Interviewer: The target is a kirola-like protein from Salvia: MGKLASQTRIKWEGDLFHLFLFPYQFSEIAPQVVHSVDLLAGSWGTVGSIISWTYMFGGAKCVAKERIEAIDMKKKSITFKVIEGDLLKLYSEFKIICEMESDGDGEDKVYKCALEYEKRSDEAPEPTVFMDFLLNFMKDIERSRRLVPN

The starting minibinder is: SEEKKEILDLAKELRKTEPIEKQIPLLEEIFIRLKRLKKPNKDDIEKAIKKIKKIIKELKKDKDEEIKIVWRNWLTQSIISFLKKLDEEEEEEE

Predicted complex (target, then binder):
Amino acid sequence: MGKLASQTRIKWEGDLFHLFLFPYQFSEIAPQVVHSVDLLAGSWGTVGSIISWTYMFGGAKCVAKERIEAIDMKKKSITFKVIEGDLLKLYSEFKIICEMESDGDGEDKVYKCALEYEKRSDEAPEPTVFMDFLLNFMKDIERSRRLVPN
Amino acid sequence: SEEKKEILDLAKELRKTEPIEKQIPLLEEIFIRLKRLKKPNKDDIEKAIKKIKKIIKELKKDKDEEIKIVWRNWLTQSIISFLKKLDEEEEEEE
Repeated sequence: MGKLASQTRIKWEGDLFHLFLFPYQFSEIAPQVVHSVDLLAGSWGTVGSIISWTYMFGGAKCVAKERIEAIDMKKKSITFKVIEGDLLKLYSEFKIICEMESDGDGEDKVYKCALEYEKRSDEAPEPTVFMDFLLNFMKDIERSRRLVPN
Repeated sequence: SEEKKEILDLAKELRKTEPIEKQIPLLEEIFIRLKRLKKPNKDDIEKAIKKIKKIIKELKKDKDEEIKIVWRNWLTQSIISFLKKLDEEEEEEE
């Protein structure tokens, strides 16, 4: 069982955690990176729901399916388990744990991400490239809000 | 910047290039252009090149075609992510 954790600061007015409960909003904010997020089973913001992401990674259009494994409303934490997609070609298990913290009362937020994974072989890399992608995407979200006309 | 856009275009072309032997000239051009960047410092550039070379070593090994596609996407994404980091640093300096 491997683990990788990192974080980034993001300025976001409103509830950052709400975006992760209702992630179709990501495709509205940054469609150049996340083309769509679709509910395949269950309900938005509900443990056990299955969602599909269509997104750009490595200049290619990728599709992944994730099951919501856990939600902690007090910690503002949500866990996605990858159940279908390219990551499963390298990993036999892959979970993305997202936690959002507010730094004070304003727009200052901290996005924390932990990846829990099992490699299919010793040749599978540490998922640092995917972690960097996730952190950069949060910065893309921040930038897209700043570029929206008044 | 224009230089970073050219590197990104080369990285996207690299993703479309099937055999590793045909990828070598594109990779050499990418490395030359990366080393010509005035920022970040040379240590950060060398770290990025080292990560790219590690992915290239894996692409040279026998792999199923589906797995090769994932590694190729991983290669291109590592370049994209590095270039995005440079854009953030330039914005902070201005």

Designer: Every structure and every effect on binding here is a computer prediction, not a measurement.

Interviewer: What do N73L, I80Y and K84R do in the binder's fourth helix?

Designer: Predicted affinity is higher, and the swaps stay. Leu73 settles against target Gly58, which asparagine only grazed, and Tyr80 extends isoleucine's coverage from Gly58 to Gly59. Glycines leave backbone exposed for larger side chains to lie on. Arg84 keeps lysine's salt bridge to target Asp140 and adds a hydrogen bond to Asn136's backbone. No swap can take sole credit.

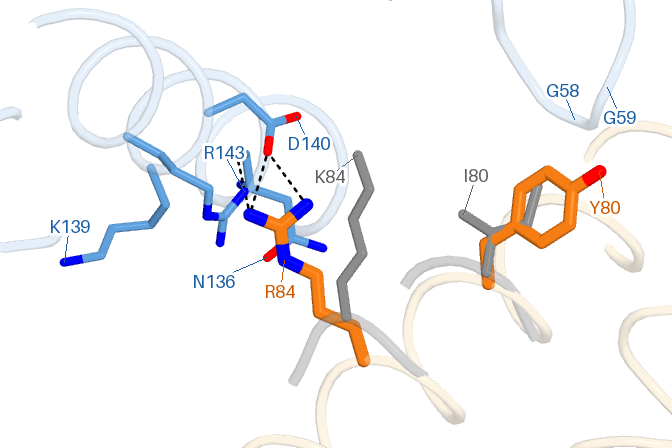
K84R and I80Y near target Gly58, Gly59, Asn136 and Asp140, with old side chains gray, new ones orange and target residues blue. In every panel, a dashed line is a polar contact in that particular model; the text counts only contacts that most of the models share.

Interviewer: What about E58K, in the third helix?

Designer: It is computed to be unfavorable and is dropped. Glutamate sat near the like charge of target Glu123, whereas lysine hydrogen-bonds to that residue's backbone. That looks helpful, so the contacts don't explain the result.

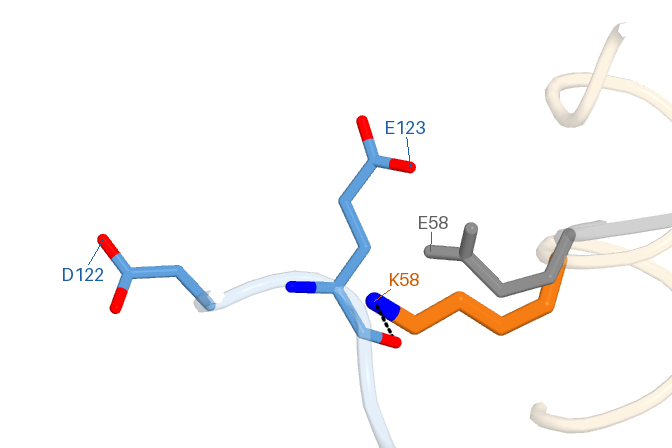
E58K beside target Asp122 and Glu123.

Interviewer: And E66L with T76I, in the fourth helix?

Designer: Predicted affinity is lower, so neither is kept. Glu66 brushed target Lys89, while leucine finds no steady partner. Ile76 rests on target Gly58 as threonine did. Losing an acid near a lysine may be the cost.

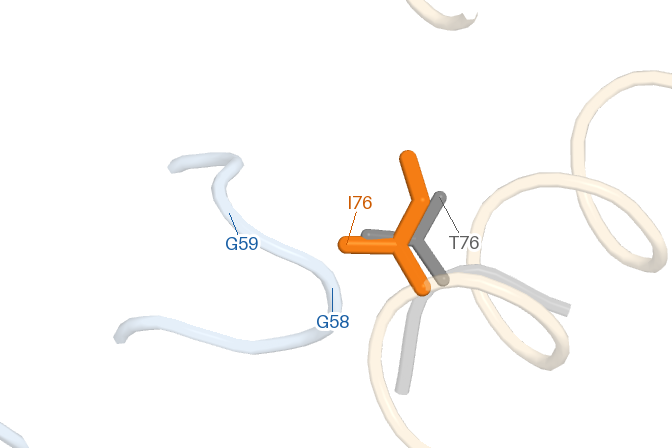
T76I beside target Gly58 and Gly59.

Interviewer: How does Y80T fare?

Designer: It is computed to be unfavorable, and tyrosine stays. The ring lay across target Gly58 and Gly59, but threonine makes no lasting contact, probably because it is too short.

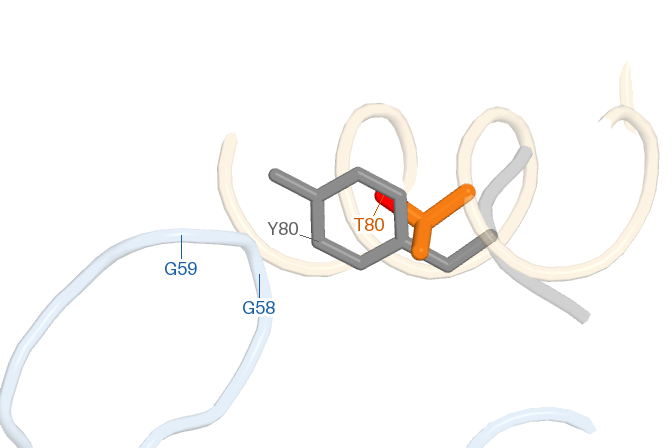
Y80T beside target Gly58 and Gly59.

Interviewer: What happens with K63V, L73N, Q77M and Y80T?

Designer: Predicted affinity is far lower, and the variant is discarded. It has no reliable placement, so I can only describe what it replaces. Loop residue Lys63 skimmed target Glu123, and Leu73 and Tyr80 covered the target's glycines. Gln77 nestled against target Phe57, Val129 and Phe133 while hydrogen-bonding to Gly58's backbone, a bond methionine's side chain is poorly suited to replace.

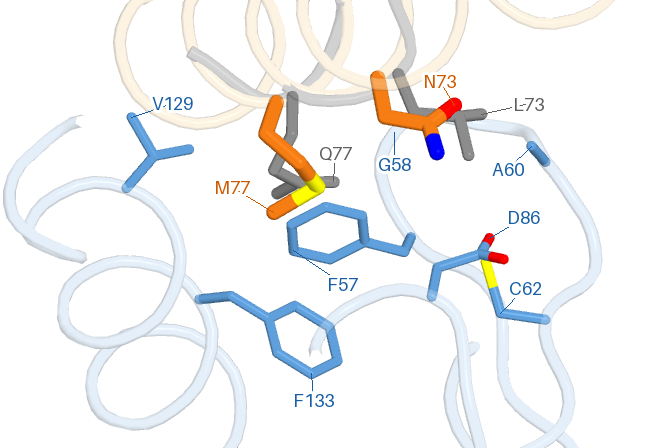
Q77M and L73N near target Phe57, Gly58, Val129 and Phe133.

Interviewer: What about S81N, in the fourth helix?

Designer: This swap is computed to be favorable and joins the best design so far. Serine hardly reached target Asp132 and Asn136. Asparagine leans on Asp132 and hydrogen-bonds to Asn136 and the backbone of Val129. Its longer amide, both donor and acceptor, seems to suit this polar stretch of target helix.

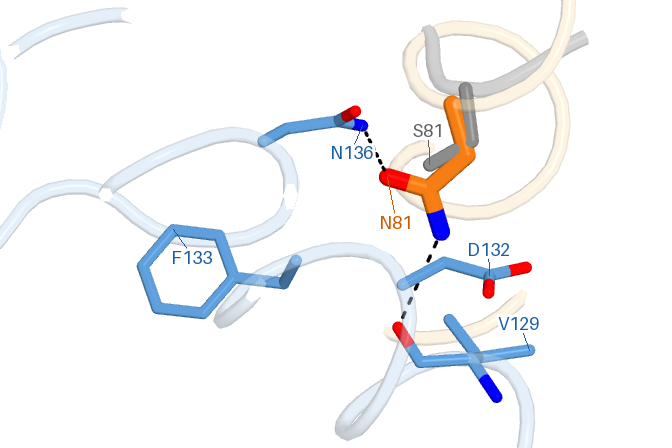
S81N among target Val129, Asp132 and Asn136.

Interviewer: And I67V with W74F, on the same helix?

Designer: Predicted affinity is higher, and both carry forward. Val67, like isoleucine, only grazes target Lys89 and Leu90. Phe74 retains tryptophan's contacts with target Phe57, Leu90 and Pro125, gives up Tyr91, Pro127 and Val129, and reaches Leu87. The smaller ring may fit this hydrophobic patch better, though it isn't tested alone.

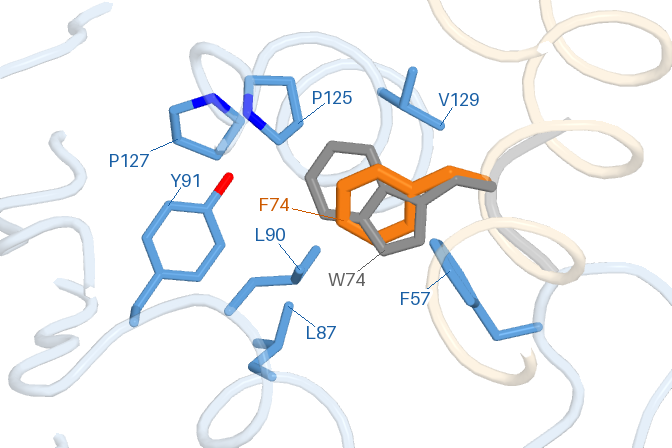
W74F among target Phe57, Leu87, Leu90 and Pro125.

Interviewer: What comes of E66D, F74L, S78W and R84L?

Designer: The set is computed to be strongly unfavorable and is dropped, with no trustworthy binding pose. It shortens Glu66, which by now pairs with target Lys89, removes the central Phe74 ring, and forfeits Arg84's salt bridge to target Asp140. Tryptophan might also crowd target Val129, which Ser78 just brushed. Any of these could contribute.

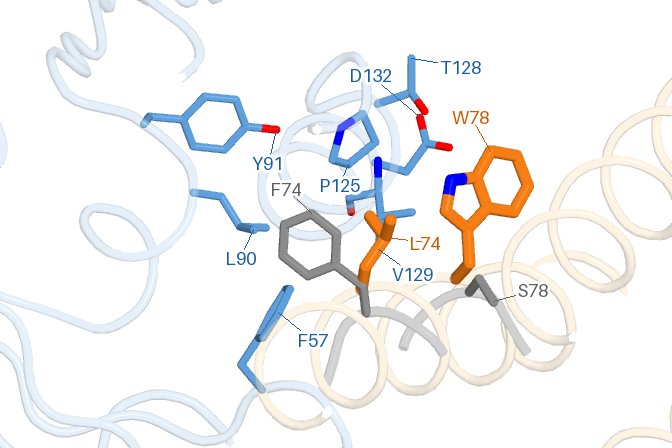
F74L and S78W, laid onto the earlier design's pose, near target Phe57, Leu90, Pro125 and Val129.

Interviewer: How about Q23M, I55L, E58K and W71L?

Designer: Predicted affinity is higher, so all are adopted. Position 23, in the second helix, stays off the interface. Leu55, in the third, reaches target Pro125, where isoleucine had no steady contact. Lys58 also meets Pro125, replacing an acid beside target Glu123. Leu71, in the fourth, keeps tryptophan's contacts with target Leu90 and Pro125 but leaves Glu123. Nonpolar packing around the proline may be the gain. E58K alone was computed to be unfavorable, so its surroundings may matter.

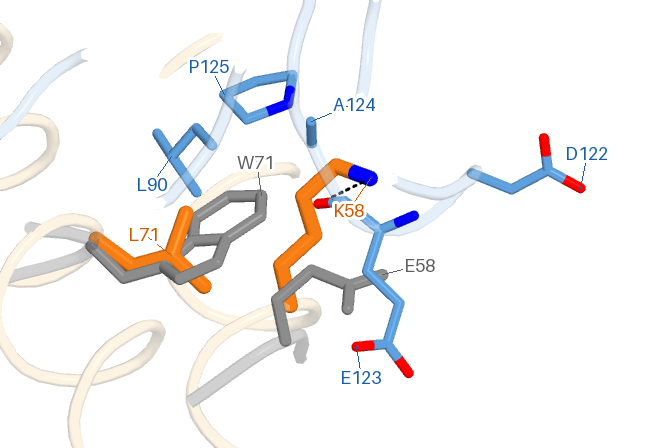
W71L and E58K near target Leu90, Glu123 and Pro125.

Interviewer: And L55A, L71M and L73I?

Designer: Predicted affinity is much lower, and the leucines stay. Ala55 and Met71 both lose target Pro125, as does the binder's unchanged Lys58, though Met71 still touches target Leu90. Ile73 remains on target Phe57 and Gly58, trading Asp86 for Ala60. Uncovering the proline is a plausible cause.

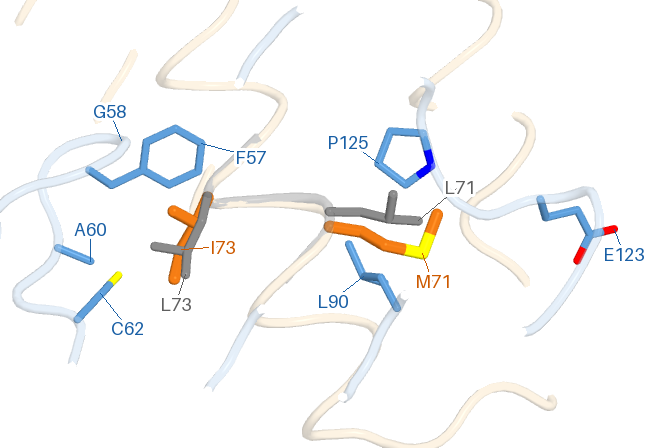
L73I and L71M near target Phe57, Gly58, Leu90 and Pro125.

Interviewer: What do D62A, T76I and E89A do?

Designer: They are computed to be favorable and enter the best design so far. Loop position 62 skims target Glu123 before and after, Ile76 keeps threonine's contact with target Gly58, and position 89, in the fourth helix, has no steady partner. Elsewhere, binder Arg15 engages target Gly59. Shedding an acid near Glu123 may help, but T76I also appeared in a losing variant, and its role is unclear.

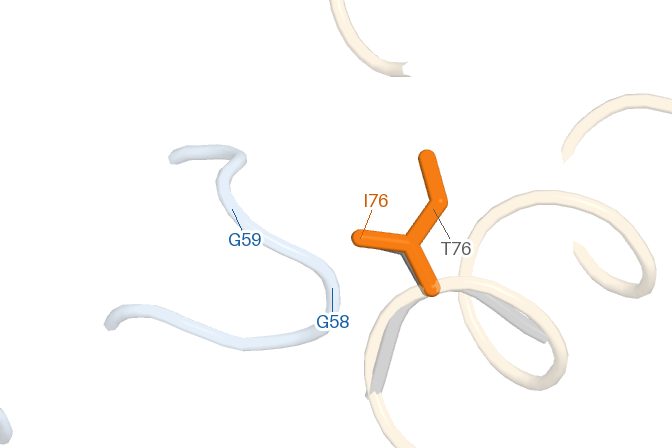
T76I next to target Gly58 and Gly59.

Interviewer: What about R15G and K51E, in the first and third helices?

Designer: Predicted affinity is about the same, so neither is adopted. Gly15 loses arginine's packing and backbone hydrogen bond at target Gly59. Glu51 exchanges lysine's salt bridge to target Asp132 for a hydrogen bond to Thr128 and contact with Val129.

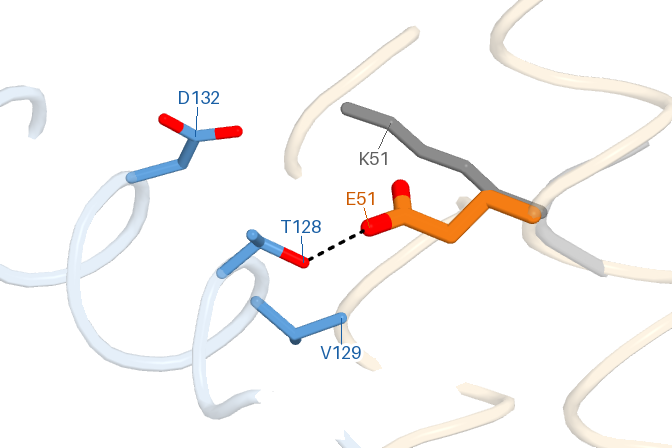
K51E near target Thr128, Val129 and Asp132.

Interviewer: And E6Q, K58R and Y80L?

Designer: Together they are computed to be neutral and are left out. Position 6, in the first helix, stays clear of the target. Arg58 extends lysine's backbone hydrogen bonding from target Asp122 to Glu123 and Ala124, but approaches the positive Lys119. Leu80 only brushes target Gly59, where tyrosine packed. Gains and losses may cancel.

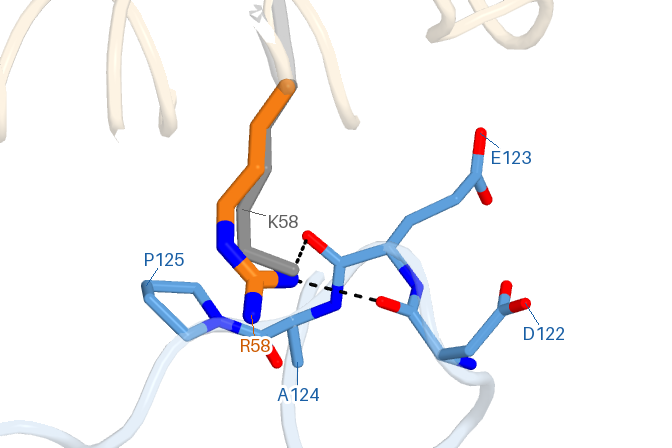
K58R along target Asp122, Glu123, Ala124 and Pro125.

Interviewer: What does K51E do alone?

Designer: Predicted affinity is essentially unchanged, and lysine stays. Glutamate again meets target Thr128 and Val129, perhaps offsetting the lost salt bridge and the like charge of Asp132. This suggests the earlier loss of binder Arg15 cost little too.

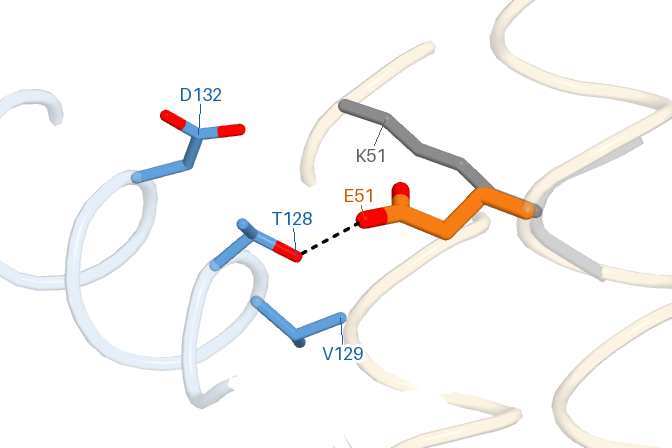
K51E beside target Thr128, Val129 and Asp132.

Interviewer: How do L55Q, K63E, F74L and Y80A fare?

Designer: The variant is computed to be unfavorable and is dropped. Gln55 leaves target Pro125, Leu74 loses the ring's contacts with target Leu87 and Leu90, and Ala80 cannot reach target Gly59. Position 63 still just grazes target Glu123, now with a like charge. Thinner hydrophobic packing is a likely explanation.

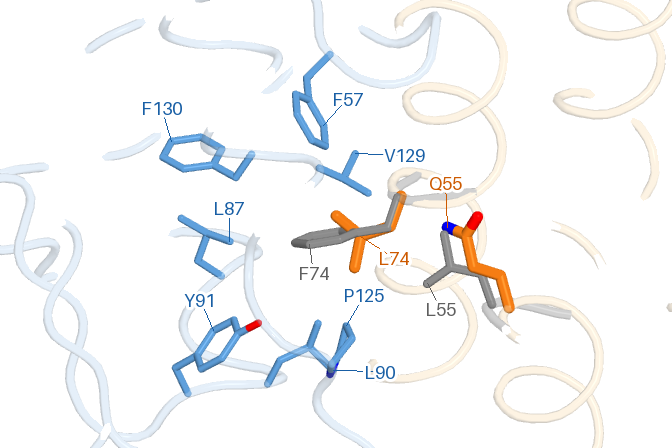
F74L and L55Q near target Phe57, Leu87, Leu90, Pro125 and Val129.

Interviewer: Which design is best overall?

Designer: The one completed by D62A, T76I and E89A. Its interface is confidently modelled, and its predicted affinity is far higher than at the start: SEEKKEILDLAKELRKTEPIEKMIPLLEEIFIRLKRLKKPNKDDIEKAIKKIKKLIKKLKKAKDEEVKIVLRLFLIQSIYNFLRKLDEAEEEEE

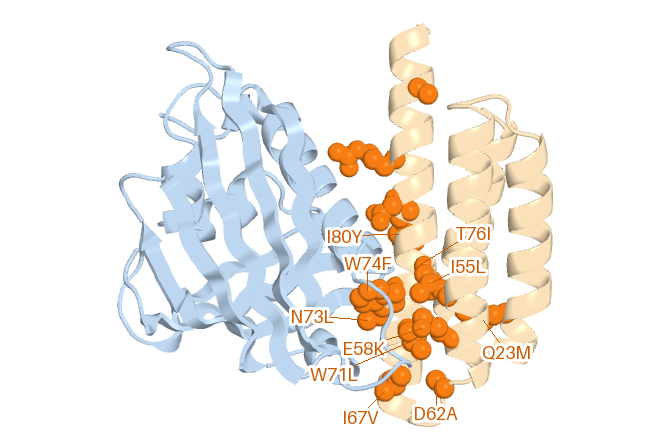
The final complex, with the target pale blue, the binder pale orange and side chains that differ from the start as orange spheres.

Interviewer: What does this target want from a binder?

Designer: The predictions favor a hydrophobic center, with binder Phe74 against target Phe57, Leu87 and Leu90, Val70 on Leu90, and leucines at 55 and 71 covering Pro125. Along the target's glycine loop, they favor leucine at binder position 73 and a large side chain such as tyrosine at 80.

Around that center, they favor binder amides at 77 and 81 for hydrogen bonding, and complementary charges: binder Glu66, Arg84 and Glu88 face target Lys89, Asp140 and Arg143. Binder positions 15 and 51 appear tolerant.

They argue against small residues at 80, uncovering Pro125, and leucine at 74. Most of these preferences come from grouped swaps; the clearest single-swap evidence supports asparagine over serine at 81 and tyrosine over threonine at 80.